Side-chain swaps in an antibody against UPF0235 protein Poly24_46580

The antibody covers a helix near the C-terminus of its target, the loop residues flanking that helix, and a short stretch near the N-terminus. This surface mixes acidic and neutral polar side chains with small nonpolar patches. The target is UPF0235 protein Poly24_46580 from Pirellulaceae, and the binder is an Fv fragment. All structures and binding effects described here are computed, not measured.

Target sequence: MIETTPRENQLIFAIHVSAGSRRNEVGGQHDGALRVAVTQAPEKGKANAAIIKLLAKTLGISKSQLEIISGDTHRRKTIAASQIDPHEIDQQLQTLSTKG

Starting design: VH: QVQLVESGGGVVRPGRSLRLSCAASGFTLSKHNMNWVRQAPGKGLEWVAYIWTSDGYAYYRDSVKGRFTISRDDSKNTLYLQMNSLRTEDTAVYYCAREERLKVGGVGGASSFDVWGLGTTVTVSS VL: DIVMTQSPLSLSVTPGEPASISCRSSQSLLFGKGNSFLDWYLQKPGHSPQLLIYLASNRFSGVPDRFSGSGSGTEYTLKISRVEAEDVGVYYCMQGKKSPLTFGQGTKLEIK

Computed backbone of the complex, before any changes:
Amino acid sequence: MIETTPRENQLIFAIHVSAGSRRNEVGGQHDGALRVAVTQAPEKGKANAAIIKLLAKTLGISKSQLEIISGDTHRRKTIAASQIDPHEIDQQLQTLSTKG
Amino acid sequence: QVQLVESGGGVVRPGRSLRLSCAASGFTLSKHNMNWVRQAPGKGLEWVAYIWTSDGYAYYRDSVKGRFTISRDDSKNTLYLQMNSLRTEDTAVYYCAREERLKVGGVGGASSFDVWGLGTTVTVSS
Amino acid sequence: DIVMTQSPLSLSVTPGEPASISCRSSQSLLFGKGNSFLDWYLQKPGHSPQLLIYLASNRFSGVPDRFSGSGSGTEYTLKISRVEAEDVGVYYCMQGKKSPLTFGQGTKLEIK
């Protein structure tokens, strides 16, 4: 189960990142964090941009609604999704946590 | 045995207040999103509000926003609905309902109302 | 808000015969492949509602096999293959996708 924290029009959650992977994937969980794999090199700036793009596509929201709010240089990152219904996005995250 | 029991309903005049309680047994109330759902006499079900599991984030239907407050007391394992500035259209049986995450074949995350209380009746009448 | 529209609003059935209830949503209830945030509830006379079907097609624990749900997107159906006397009551669909959560108007099932 993904650990989530709701705010008004916002949801805070954790991801566990694999950079330099064979392909882009979202699904499964690691210690309360959503697993996210990107093909981009482990250089933090490249991987972070790819992560936001992949999450936005997966959740059906725009990139501007997602922000890495901590863990920029760590595999475990904290994400804020803004201008959203927390109940809806939480359900989507929990669906993804059982692997795709 | 998992159970929800509502209380605090009654007959009041418009503009008055009531506080409904929903006592939970057989599970920890704060580990579930909790909901109030109401049903006017002879009418269908109408969702009212929910409160989130951990930090008490709450959301309300527009017609009650600003008048009703959903809350809980974790030490008493009890959910509340404070209803202020009551109107005749608030007349209903009020149910509390537990959300549970139900899964199919490793796919899940949908929240459904798997446990309902017995209901308590609120009548707002001149 | 997502509007849920049921039809018919009332249904009278001979015991042992099938029944079918439709539910339409004003917006798609899908997320990903095959997940529809659509529930069915039954309220028997004088009782609280009870969950029958979740995620459009899955029977909740203890619900008899004669109940089945189907549909996707904006159109959903509850079927009872052989109606029994204990099935009398009002059936509601509910969407759980977007806040505020919303119910259909209800379909009253009676025995002829």

Antibody residues carry H: for the heavy chain or L: for the light chain, and target residues have no prefix. Numbering is sequential along each chain. Each variant is built on and compared with the current lead, the best design so far.

Problem. Is L:Gly96Asn a neutral change for predicted binding?

Solution. No, it is beneficial, and the variant becomes the current lead. This CDR-L3 position hydrogen-bonds to Gln91 through its backbone both before and after, while neighbouring L:Lys97 gains a salt bridge to Glu88. Asparagine is less flexible than glycine, so it may help indirectly by steadying the loop.

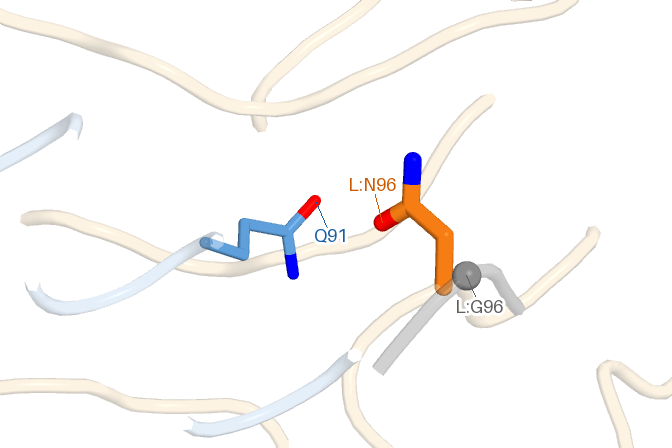
L:Gly96Asn beside Gln91, with the old side chain gray, the new one orange and target residues blue. Dashes in these pictures mark polar contacts in a single prediction; the text goes by what most predictions agree on, which may be fewer bonds.

Problem. Do H:Arg101Phe and H:Gly108Gln together improve predicted binding?

Solution. Yes, and both CDR-H3 swaps are carried forward. Where arginine rests against Gln94, the phenyl ring also reaches Met1, Thr95 and Thr98, whose methyl groups suit a nonpolar partner. H:Gln108 turns a glancing contact into a backbone hydrogen bond with Thr98, although the L:Lys97 salt bridge disappears. Neither swap can take the credit alone.

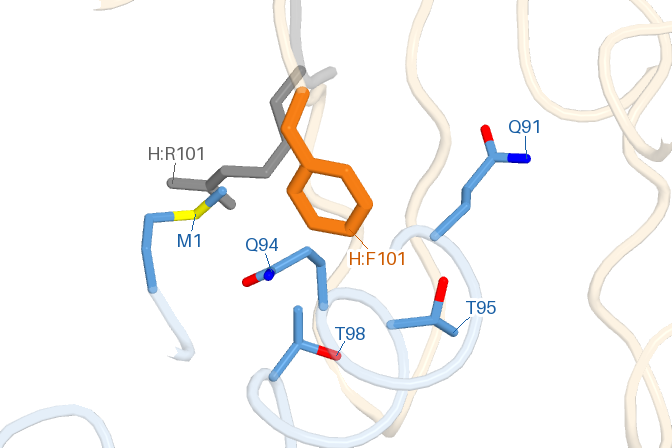
H:Arg101Phe among Met1, Gln91, Gln94, Thr95 and Thr98.

Problem. Does H:Phe101Thr sacrifice computed binding strength?

Solution. Yes, so phenylalanine stays. Threonine only grazes Met1 and gives up Gln94, Thr95 and Thr98, probably because it is too short to span them. Contacts with His87 also shift from H:Trp52 and H:Glu99 to the light chain.

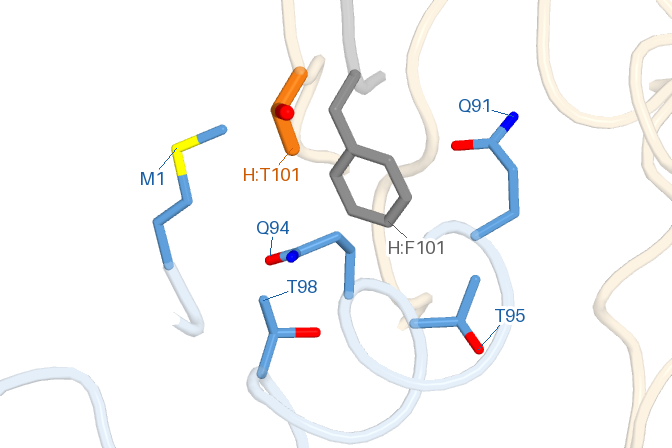
H:Phe101Thr among Met1, Gln91, Gln94, Thr95 and Thr98.

Problem. Could H:Phe101Tyr weaken the interaction?

Solution. That is unlikely: predicted binding stays similar, and the current lead stands. Tyrosine keeps the ring against Met1 and Gln94 and adds a hydrogen bond to Asp90, but no longer covers Thr95 or Thr98. The polar gain may offset the lost packing.

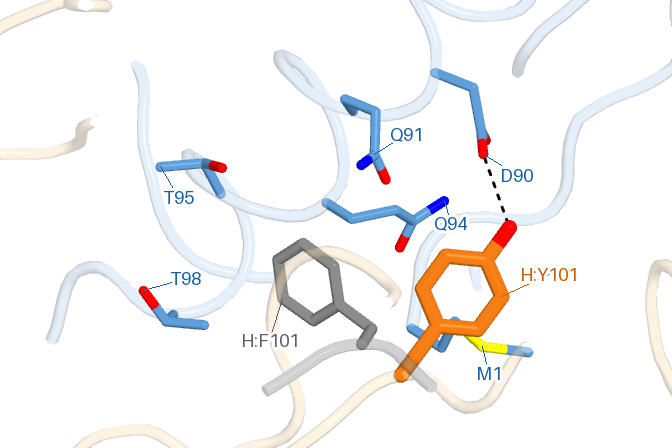
H:Phe101Tyr with Met1, Asp90, Gln94, Thr95 and Thr98.

Problem. What does L:Lys97Met do to the interaction?

Solution. It is predicted to loosen it greatly, and the swap is dropped. In CDR-L3, the lysine only brushes Asp85, Glu88 and Gln91, yet with methionine the antibody cannot be placed reliably on the target. Losing positive charge near acidic residues might contribute, but such faint contacts do not explain so large an effect.

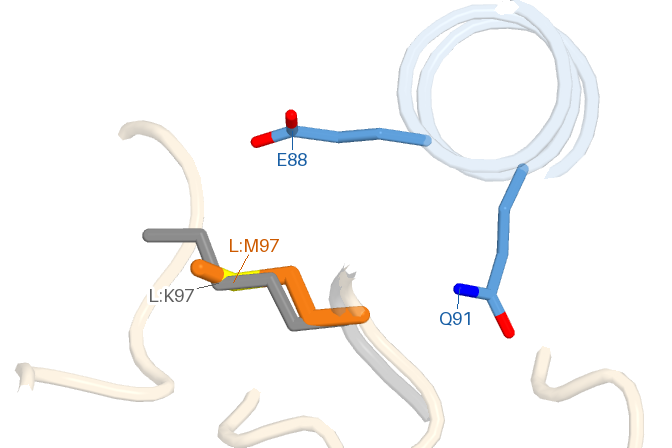
L:Lys97Met laid onto the current lead's pose, near Glu88 and Gln91.

Problem. Is the variant with L:Lys97Val and L:Ser99Gly predicted to improve on the current lead?

Solution. No, it is a large step backward, and its bound arrangement is uncertain. In the current lead, L:Ser99 of CDR-L3 hydrogen-bonds to Asp85 through both backbone and side chain. Glycine removes the hydroxyl and adds flexibility, while valine removes a charge. Either swap might unsettle the loop.

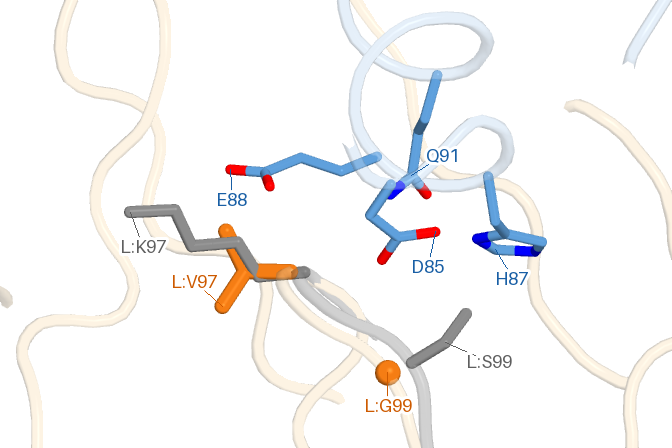
L:Lys97Val and L:Ser99Gly laid onto the current lead's pose, near Asp85, His87, Glu88 and Gln91.

Problem. Is H:Val104His with L:Phe31Thr neutral as far as predicted binding goes?

Solution. No, the pair is strongly detrimental and yields no dependable model of the complex. L:Phe31 in CDR-L1 lies across Gln92, Thr95 and Leu96, whereas H:Val104 in CDR-H3 scarcely meets Thr98. Losing the ring's broad cover of the helix is the likelier cause, though the swaps are not separated.

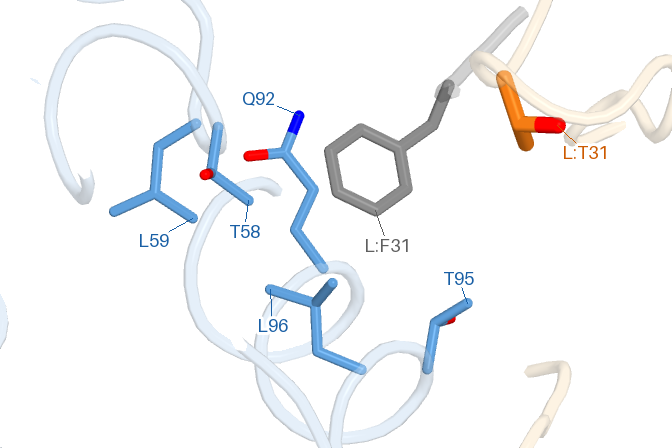
L:Phe31Thr laid onto the current lead's pose, near Thr58, Leu59, Gln92, Thr95 and Leu96.

Problem. Does H:Phe101Arg with H:Val107Thr represent an improvement?

Solution. No, predicted binding is about the same, and neither swap is kept. Arginine retains Gln94 and trades the ring's other contacts for a salt bridge to Asp90. In CDR-H3, H:Val107 touches Thr95, Leu96 and Lys99 and makes a backbone hydrogen bond to Thr98, while threonine simply rests against Thr98. Charge pairing may compensate for the reduced packing.

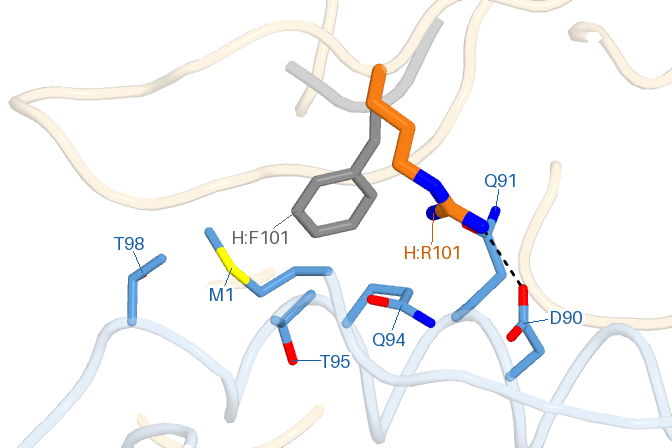
H:Phe101Arg with Met1, Asp90, Gln94, Thr95 and Thr98.

Problem. Do H:Tyr57Leu and L:Ser99Asn together sacrifice predicted binding strength?

Solution. Yes, a great deal, and no convincing bound structure emerges. The ring of H:Tyr57 in CDR-H2 lies against Pro6, Arg7 and Pro86, and leucine lacks the flat face that suits proline. The larger asparagine could also disturb serine's hydrogen bonding to Asp85. Either swap or both may be responsible.

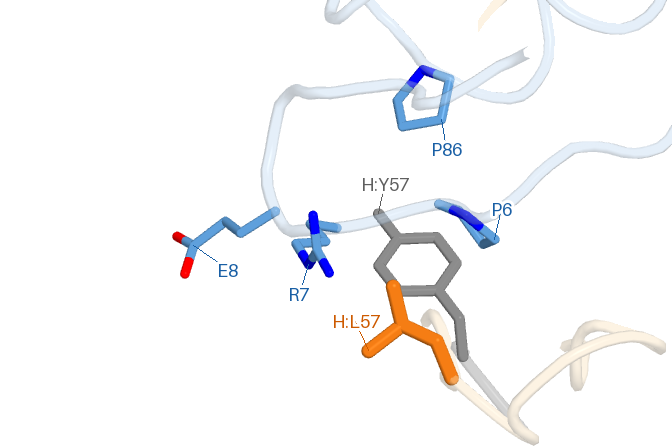
H:Tyr57Leu beside Pro6, Arg7, Glu8 and Pro86.

Problem. Could H:Trp52Tyr with L:Asn35Tyr weaken the interaction?

Solution. Yes, the pair is expected to weaken it and is set aside. H:Trp52 in CDR-H2 spans Pro6, Pro86, His87 and Asp90. Tyrosine there hydrogen-bonds to the His87 backbone but packs only against Pro6 and Asp90. In CDR-L1, L:Tyr35 meets Thr95 more fully than asparagine does. The smaller ring at H:52 is a plausible but unproven cause.

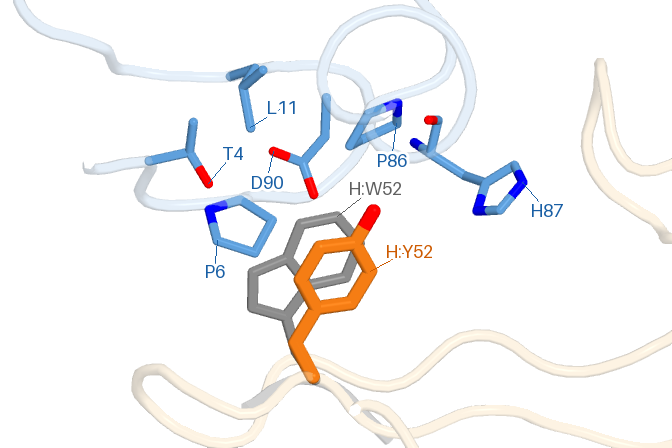
H:Trp52Tyr among Thr4, Pro6, Leu11, Pro86, His87 and Asp90.

Problem. How does H:Asn33Lys affect the interaction?

Solution. It is predicted to tighten it, and the swap joins the current lead. Asparagine in CDR-H1 only skims His87, whereas the longer, positive lysine forms a salt bridge with Asp90. His87 loses its bond to H:Glu99 but gains L:Asn96 and L:Leu101 as partners, and L:Lys98 loses its salt bridge to Glu88. The new charge pair probably tips the balance.

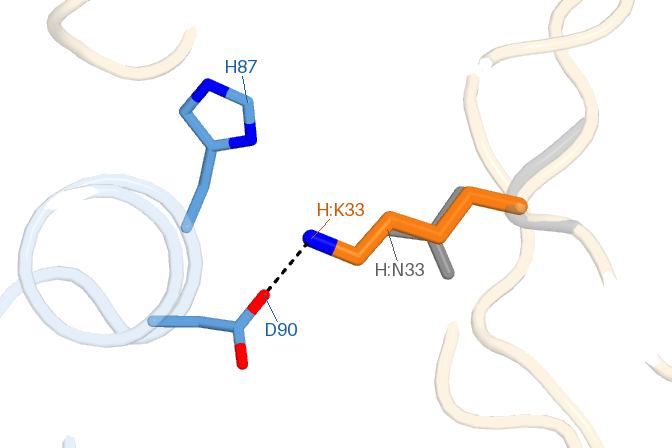
H:Asn33Lys beside His87 and Asp90.

Problem. Is L:Leu101Gln predicted to improve on the current lead?

Solution. No, it is roughly equal, so leucine stays. This CDR-L3 position gives up most of its contact with His87, while H:Lys33 and L:Asn96 gain hydrogen bonds to that histidine. Its ring can both pack and hydrogen-bond, which may make the exchange an even one.

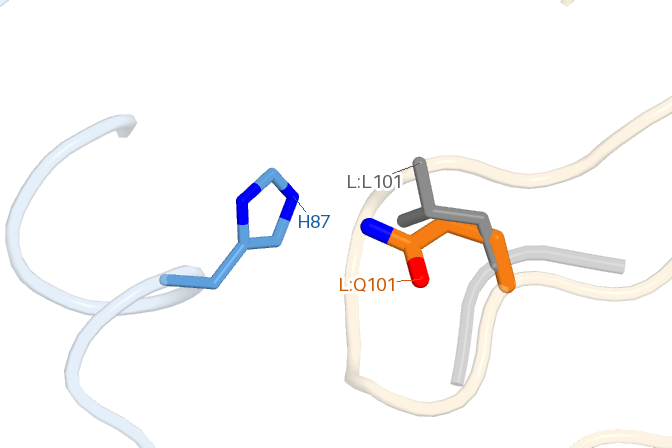
L:Leu101Gln beside His87.

Problem. Is H:Gly105Asn neutral for modelled binding?

Solution. Yes, and it is not kept. The glycine in CDR-H3 hardly reaches Thr98, and asparagine finds no lasting partner. H:Gly106 gains a backbone hydrogen bond with Lys99 as H:Val107 loses contacts, suggesting that the loop can adjust at little cost.

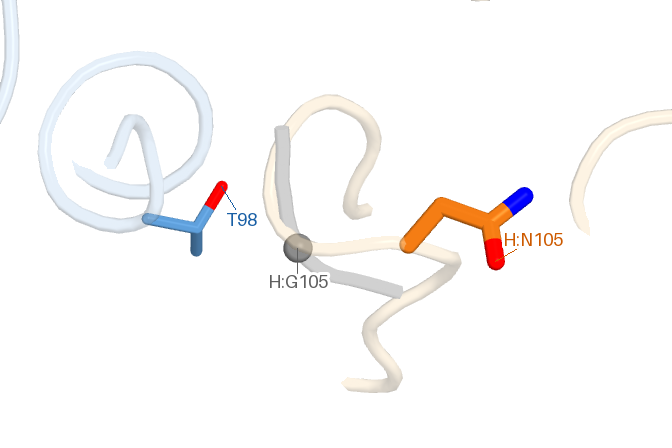
H:Gly105Asn near Thr98.

Problem. Does L:Leu101Ile represent an improvement?

Solution. No, computed binding is neither clearly better nor worse, and leucine remains. Isoleucine branches closer to the backbone and makes only marginal contact with His87. A new hydrogen bond from L:Asn96 to His87 may make up for leucine's lost packing.

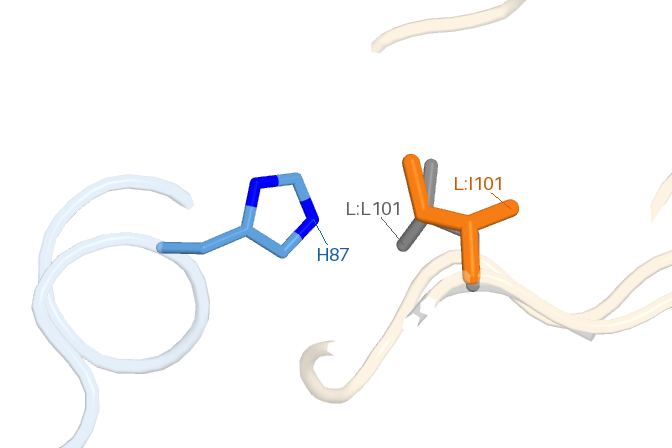
L:Leu101Ile beside His87.

Problem. Does L:Ser99Ala sacrifice binding strength?

Solution. No, predicted strength is preserved, and the current lead is unchanged. Alanine loses the side-chain hydrogen bond to Asp85 but keeps the backbone one. The hydroxyl therefore seems dispensable.

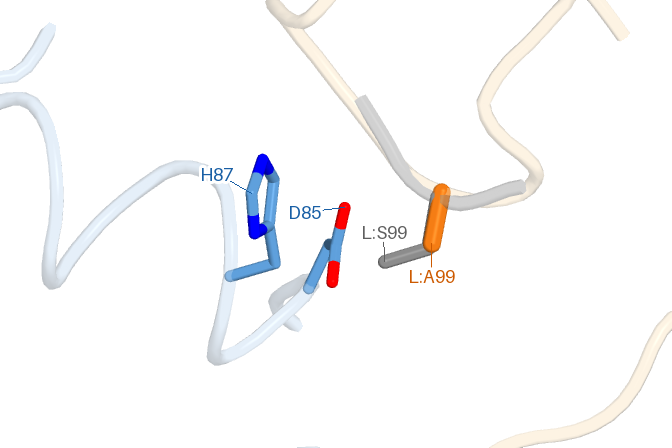
L:Ser99Ala beside Asp85 and His87.

Problem. Could H:Phe101Tyr with L:Ser99Tyr weaken the interaction?

Solution. Yes, the predicted loss is large, and both swaps are dropped. H:Tyr101 again trades packing against Thr95 and Thr98 for a hydrogen bond to Asp90. L:Tyr99 keeps only the backbone bond to Asp85 and adds packing and hydrogen bonding with His87, while H:Lys103 lets go of Thr98 and H:Val107 of Leu96. Because H:Phe101Tyr alone is neutral in an earlier lead, bulk at L:99 is the main suspect. That lead lacks H:Lys33, however, and the contacts do not readily explain the size of the loss.

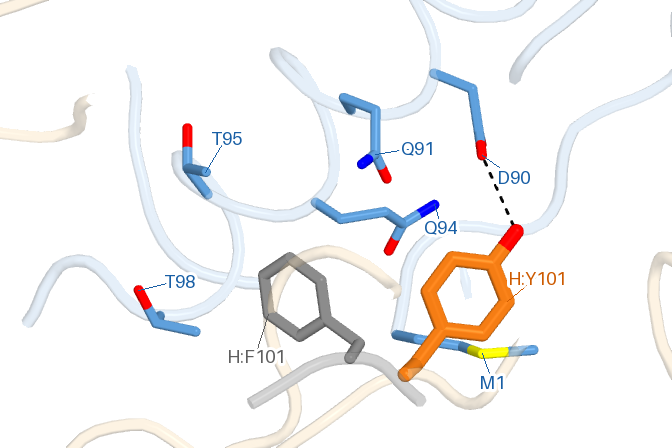
H:Phe101Tyr with Met1, Asp90, Gln94, Thr95 and Thr98.

Problem. What does L:Lys97Tyr do to the modelled interaction?

Solution. Nothing notable, so lysine stays. Tyrosine replaces faint contacts with packing against Glu88 and a hydrogen bond to Gln92. L:Lys98 regains its salt bridge to Glu88, while H:Ser111 loses its bond to Gln91. Positive charge at L:97 thus appears unnecessary, and the methionine result remains unexplained.

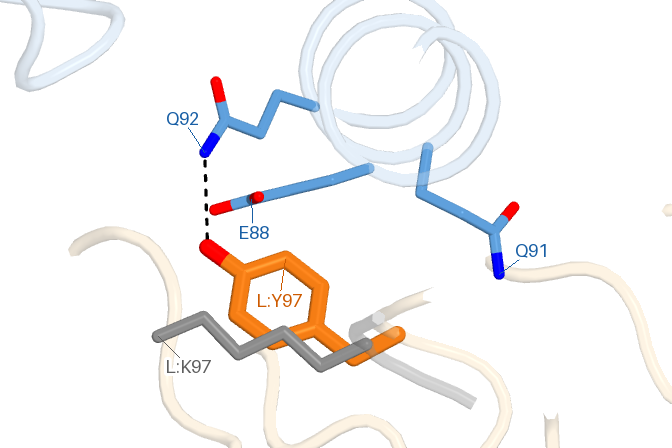
L:Lys97Tyr beside Glu88, Gln91 and Gln92.

The best design overall combines L:Gly96Asn, H:Arg101Phe, H:Gly108Gln and H:Asn33Lys. It is predicted to bind far better than the start, and its interface is modelled with confidence.

Final design: VH: QVQLVESGGGVVRPGRSLRLSCAASGFTLSKHKMNWVRQAPGKGLEWVAYIWTSDGYAYYRDSVKGRFTISRDDSKNTLYLQMNSLRTEDTAVYYCAREEFLKVGGVQGASSFDVWGLGTTVTVSS VL: DIVMTQSPLSLSVTPGEPASISCRSSQSLLFGKGNSFLDWYLQKPGHSPQLLIYLASNRFSGVPDRFSGSGSGTEYTLKISRVEAEDVGVYYCMQNKKSPLTFGQGTKLEIK

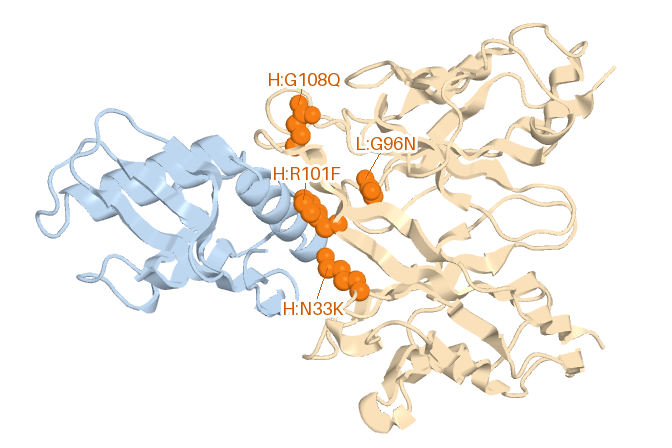
The final complex, with the target pale blue, the binder pale orange and side chains that differ from the start as orange spheres.

The predictions favor aromatic cover across this site: H:Trp52 and H:Tyr57 over Pro6 and Pro86, H:Tyr50 on His87, and L:Phe31 and L:Phe37 along the helix. They also favor lysine at H:33 to pair with Asp90, and asparagine over glycine at L:96. At H:101 they prefer a side chain large enough to reach Gln94, whether phenylalanine, tyrosine or, alongside H:Thr107, arginine. Backbone hydrogen bonds from CDR-H3 and CDR-L3 complete the interface, with a small serine or alanine at L:99 and some latitude at L:101 and H:105.

The predictions argue against threonine at H:101 and methionine at L:97, where lysine or tyrosine serves. Less certainly, because the evidence comes from paired swaps, they also discourage smaller side chains at H:52, H:57 and L:31, valine at L:97, and glycine, asparagine or tyrosine at L:99.